The binder covers a patch of a Dabb family protein from Fodinicola where a helix lies beside a strand. The helix offers long, positively charged side chains among small ones, while the strand offers aromatic rings and backbone groups that can accept or donate hydrogen bonds. All structures here are computed models, and every binding outcome is a prediction drawn from them.

Target: MIMHVVTFTWRPDASEDQIRALTKELATLPSKIPALRSYHFGPDLRLRDGNADFAVAAVVDDADGVRGYLEHPAHVELVKNFVQPIVAGRNAVQMAIAD

Starting nanobody: QVQLQESGGGLVQAGGSLRLSCAASGSTSPITAMGWYRQAPGKQREFVAISAGGSLEDAGSVKGRFTISRDNAKNTVYLQMNSLEPEDTAVYYCNVDAGDKEYWGQGTQVTVSA

Numbering runs sequentially along each chain, without an antibody scheme. The binder's CDR1 loop rests on target K24, A27 and T28, its CDR2 spans from the helix to target F41 and P43, its CDR3 meets K24, and its framework touches R20. Each variant is compared with the template, the best design so far.

The first variant changes A to V at position 52 and E to D at position 57, both in CDR2. Binder A52 packs against target T23, while E57 hydrogen-bonds to T23 and lies against P43. The predicted binding outlook is strongly negative. No reliable pose emerges, so crowding by valine and the shorter reach of aspartate are only candidate explanations.

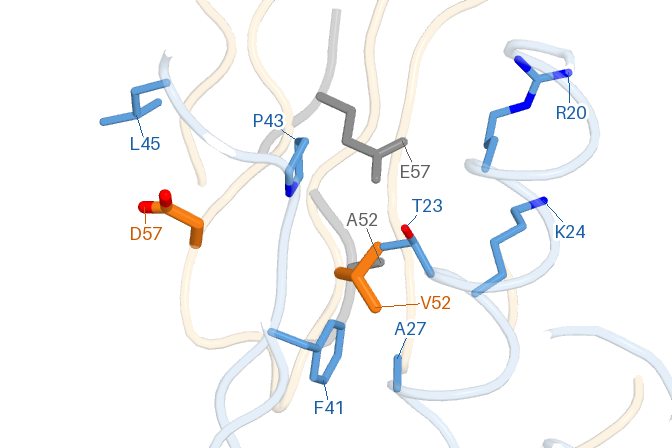
A52V and E57D overlaid on the template's pose near target T23 and P43, with old side chains gray, new ones orange and target residues blue. Each close-up shows one of several predicted models, with close polar atoms joined by dashes; the text counts only contacts that most of the models share.

Next come A to S at position 52, against target T23, and E to I at position 102, where the CDR3 glutamate forms a salt bridge with target K24. Should these be adopted, the target is expected to be held far more weakly. The complex cannot be modeled with confidence. Isoleucine cannot pair with a lysine's charge, though the serine may also contribute.

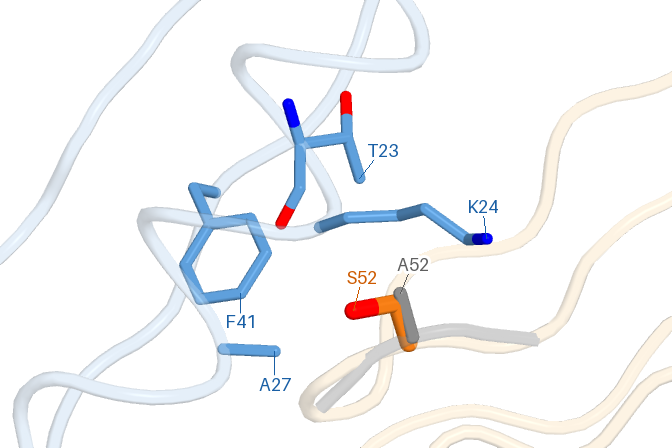
A52S overlaid on the template's pose beside target T23, K24 and A27.

Another variant combines A to L at position 52, again facing target T23, with S to D at position 55. Binder S55 touches target F41 and hydrogen-bonds to its backbone. With this pair, predicted affinity falls sharply. The binder finds no convincing placement; leucine may be too bulky, or a charge beside the phenylalanine too costly.

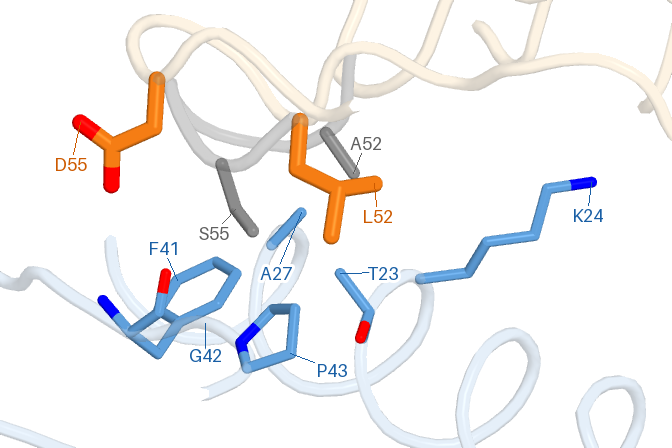
A52L and S55D overlaid on the template's pose near target T23 and F41.

S to D at position 55, beside target F41, now accompanies I to T at position 50, a CDR2 residue lying against target R20 and K24. For predicted binding, the combination is highly detrimental. The pose is again uncertain. Threonine would offer less nonpolar surface to the stems of those long side chains, but the aspartate is equally suspect.

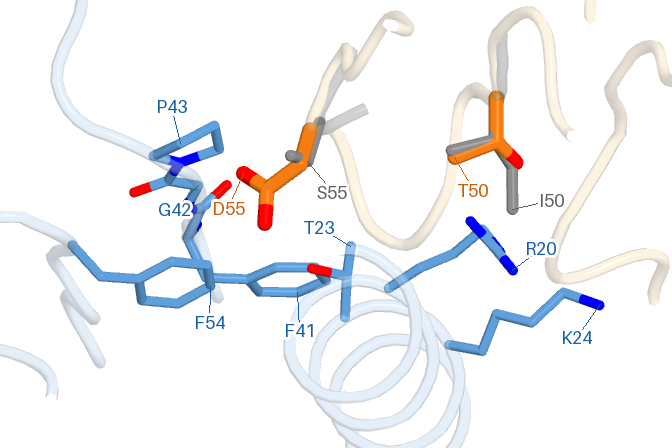
I50T and S55D overlaid on the template's pose near target R20, K24 and F41.

The next mutations are S to H at position 55, replacing the serine bonded to target F41, and L to R at position 56, where leucine only grazes target P43. Against the template, modeled binding is stronger, and both are carried forward. H55 packs against target T23, F41 and P43, while R56 makes no lasting contact. Binder P30 gains contact with target S31, but Y37 and I50 lose target R20, and A52 loses T23. The histidine's broader packing may explain the gain, although it is not tested alone.

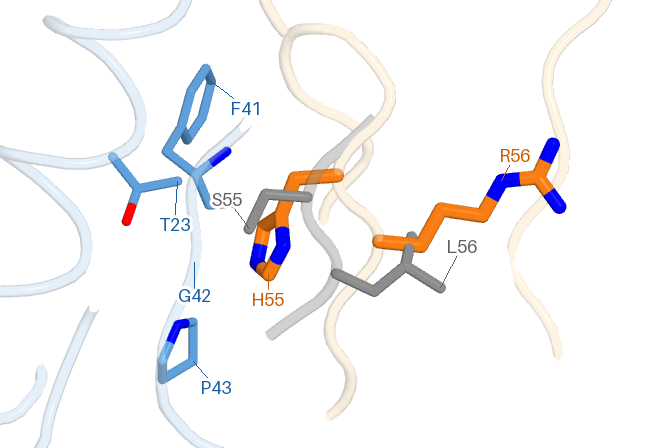
S55H and L56R beside target T23, F41 and P43.

In CDR3, D becomes Q at position 97 and D becomes K at position 100. Binder D97 forms a salt bridge with target K24; D100 forms one with target K32 but also sits near the like-charged E25. The predicted outlook for binding is negative. Q97 packs on K24 and hydrogen-bonds to its backbone, while K100 has no steady partner. Those neutral contacts probably do not repay the lost charge pairing.

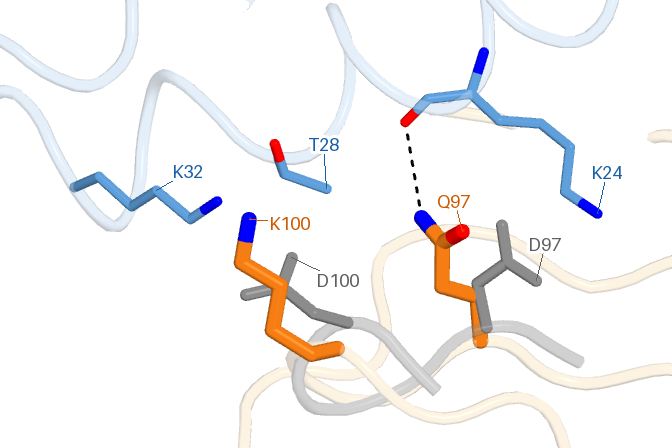
D97Q and D100K near target K24, T28 and K32.

Back in CDR2, H changes to N at position 55 and E to F at position 57. Binder H55 covers target T23, F41 and P43, whereas E57 now just brushes R20. If these are adopted, the models have the target held more weakly. N55 hydrogen-bonds to the F41 backbone, and F57 packs against T23 and P43. Both make plausible contacts, so the cause is unclear.

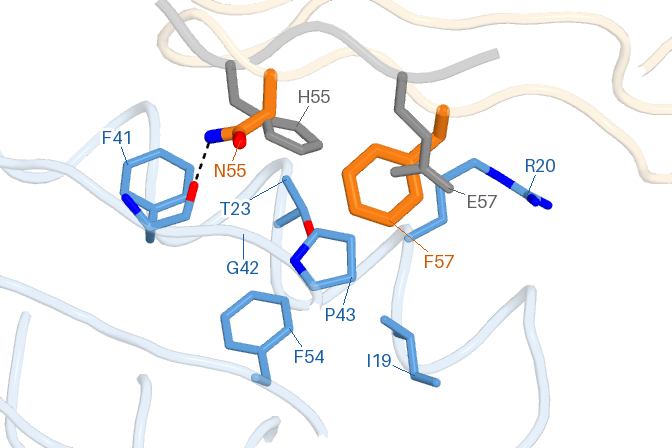
H55N and E57F near target T23, F41 and P43.

A single mutation follows, T to F at position 32, where the CDR1 threonine rests on target A27 and T28. With it, computed affinity drops steeply, and no dependable pose remains. The likely reason is that the loop lies too close to the helix to admit a ring.

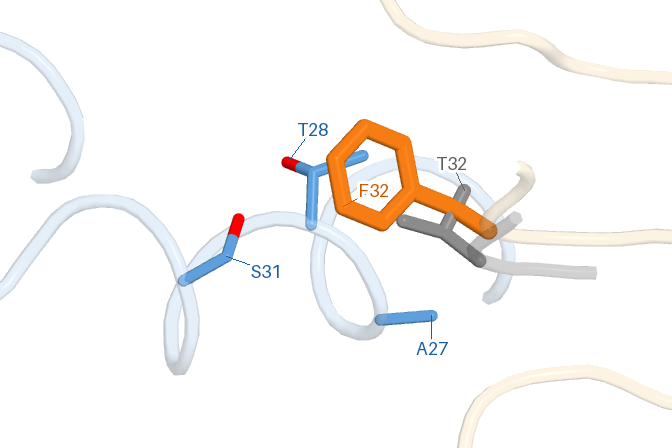
T32F beside target A27, T28 and S31.

Now G becomes D at position 54 and H becomes A at position 55. The glycine has no stable contact, and the histidine lies across target T23, F41 and P43. For binding, the pair is predicted to be beneficial, and it enters the template. D54 hydrogen-bonds to target H40, and A55 still touches F41. Binder I50 regains target R20, and A52 and E57 engage T23, though P30 leaves S31 and N95 loses its bond to K24. The new bond and a resettled CDR2 may both help.

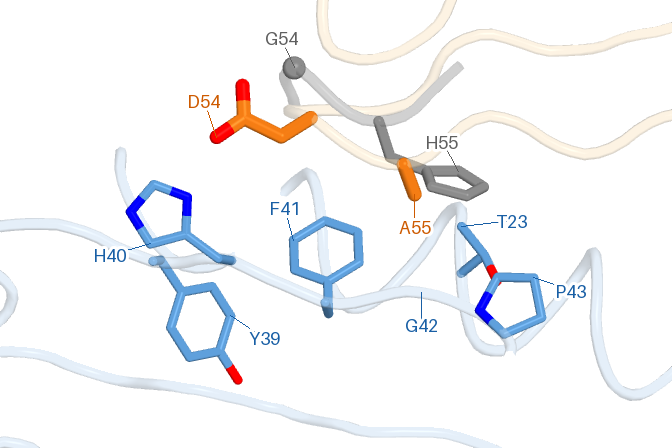
G54D and H55A beside target H40 and F41.

The following variant has T to L at position 32, against target A27 and T28, and D to S at position 54, the partner of target H40. Relative to the template, predicted binding is far weaker. No trustworthy pose is found. Leucine may crowd the helix as phenylalanine seemed to, and losing the aspartate could add to the cost.

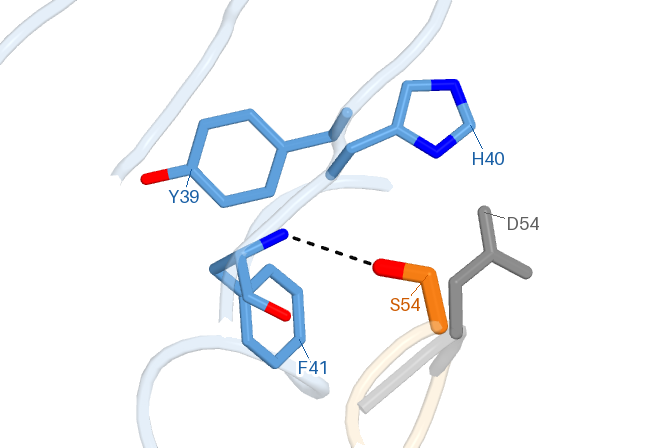
D54S beside target Y39, H40 and F41.

A to Y at position 33 is then paired with E to A at position 57. Binder A33, in CDR1, touches target K24, and E57 bonds to T23 and packs on P43. The computed outlook is strongly negative. With the pose unresolved, a clashing tyrosine cannot be distinguished from a gap left by alanine.

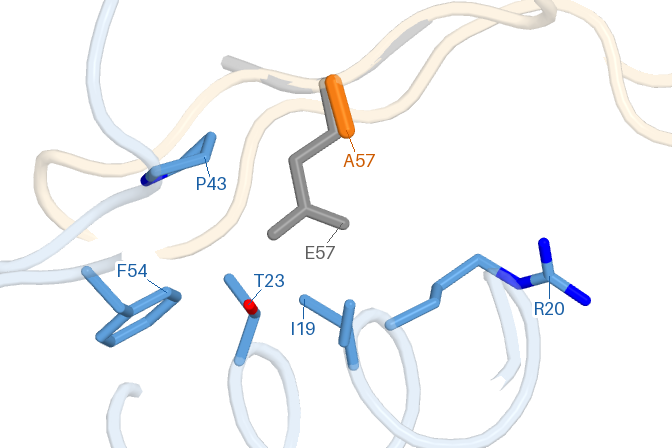
E57A overlaid on the template's pose near target R20, T23 and P43.

Next, T becomes R at position 32 and A becomes D at position 52; the old residues sit on target A27 and T28, and on T23, respectively. Should both be adopted, a much weaker hold is predicted. The model settles on no clear arrangement. Either mutation puts a larger, charged group where a small one was packed, which probably suits neither site.

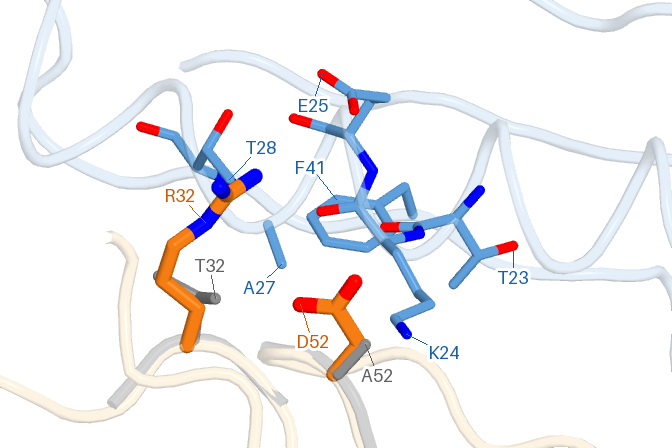
T32R and A52D overlaid on the template's pose near target T23, A27 and T28.

D to N at position 54 alone replaces the carboxylate bonded to target H40 with an amide. With this mutation, modeled affinity falls. Yet N54 keeps a bond to H40, packs against it and also bonds to the backbone of target Y39. The contacts do not explain the loss, but the similar shapes of the two residues suggest that the negative charge matters.

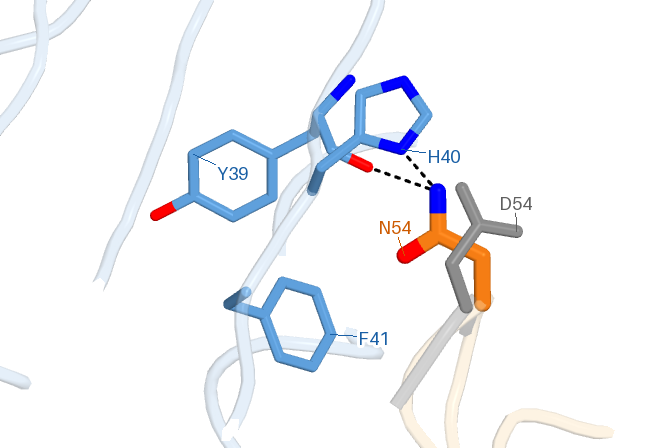
D54N beside target Y39, H40 and F41.

D to S at position 54 returns with A to G at position 55, altering the residues that meet target H40 and F41. For binding, this is computed to be detrimental. S54 packs on H40 and bonds to the backbone at Y39 and F41, G55 hardly reaches F41, and binder D97 adds packing on target K24. The missing charge, the missing methyl group or a looser loop could be responsible.

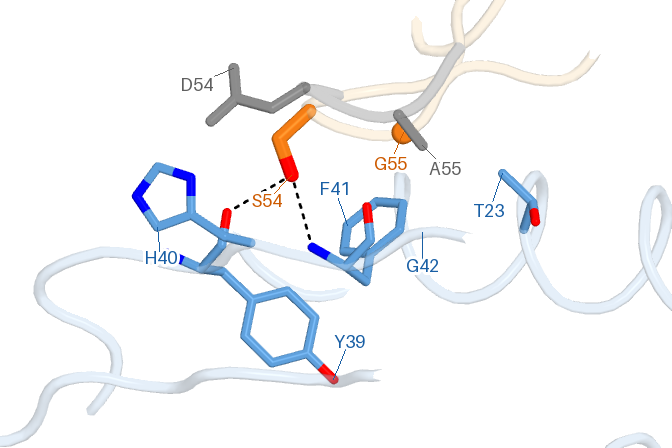
D54S and A55G beside target Y39, H40 and F41.

E to L at position 57 replaces the glutamate that hydrogen-bonds to target T23 and packs on T23 and P43. Compared with the template, predicted binding is stronger, and the mutation is kept. L57 packs against R20, T23 and P43. This spot seems to reward nonpolar contact over a hydrogen bond, although the earlier phenylalanine, paired with N55, brought no net gain.

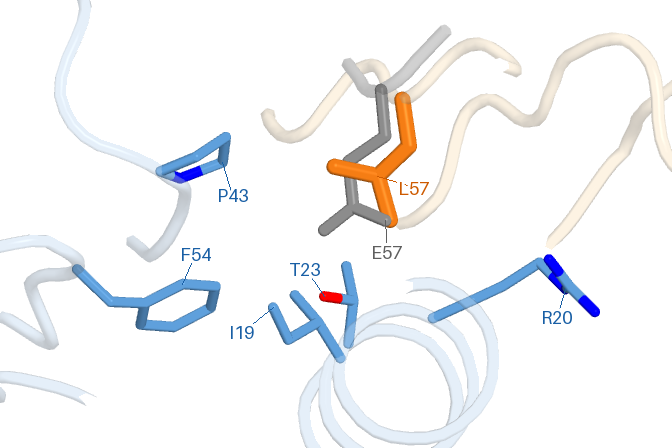
E57L among target R20, T23 and P43.

D to S at position 100 changes a CDR3 residue that by now only skims target K32. The predicted outlook is neutral, and the template stays. S100 has no persistent contact, suggesting that this position contributes little in the present pose.

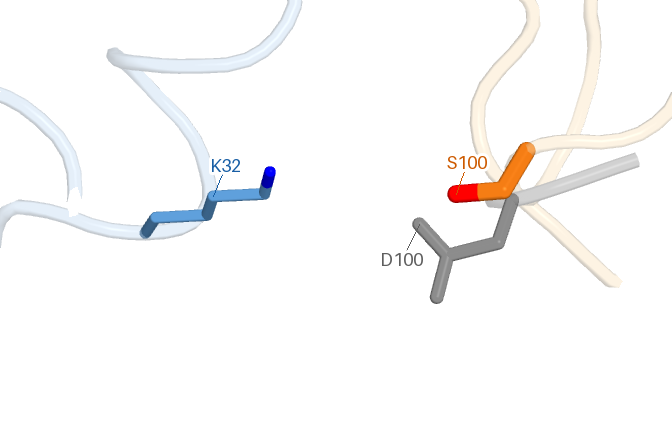
D100S near target K32.

The best design overall therefore carries D54, A55, R56 and L57, all in CDR2. Its predicted binding is far better than that of the starting nanobody, though the modeled interface is only moderately confident.

Final nanobody: QVQLQESGGGLVQAGGSLRLSCAASGSTSPITAMGWYRQAPGKQREFVAISAGDARLDAGSVKGRFTISRDNAKNTVYLQMNSLEPEDTAVYYCNVDAGDKEYWGQGTQVTVSA

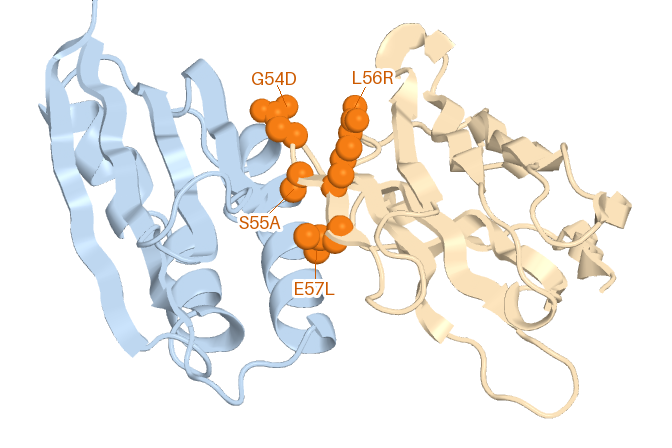
The final complex, target pale blue and binder pale orange, with side chains that differ from the start as orange spheres.

The predictions favor a binder that bridges helix and strand with close packing and well-placed acids. Nonpolar F47, I50 and L57 cover target R20, with the leucine extending to T23 and P43. Aspartate at position 54 meets target H40, the neighboring alanine touches F41, and D97 and E102 pair with target K24. Small residues appear to suit position 32, against target A27 and T28, and position 52, against T23.

The models argue against bulk at position 32 and against neutralizing position 54. Replacing A52, enlarging A33, removing the acids facing K24, or placing aspartate at 55 or 57 also looks risky, though those mutations were only tried in pairs. Extra hydrogen bonds to the target's backbone do not by themselves predict tighter binding.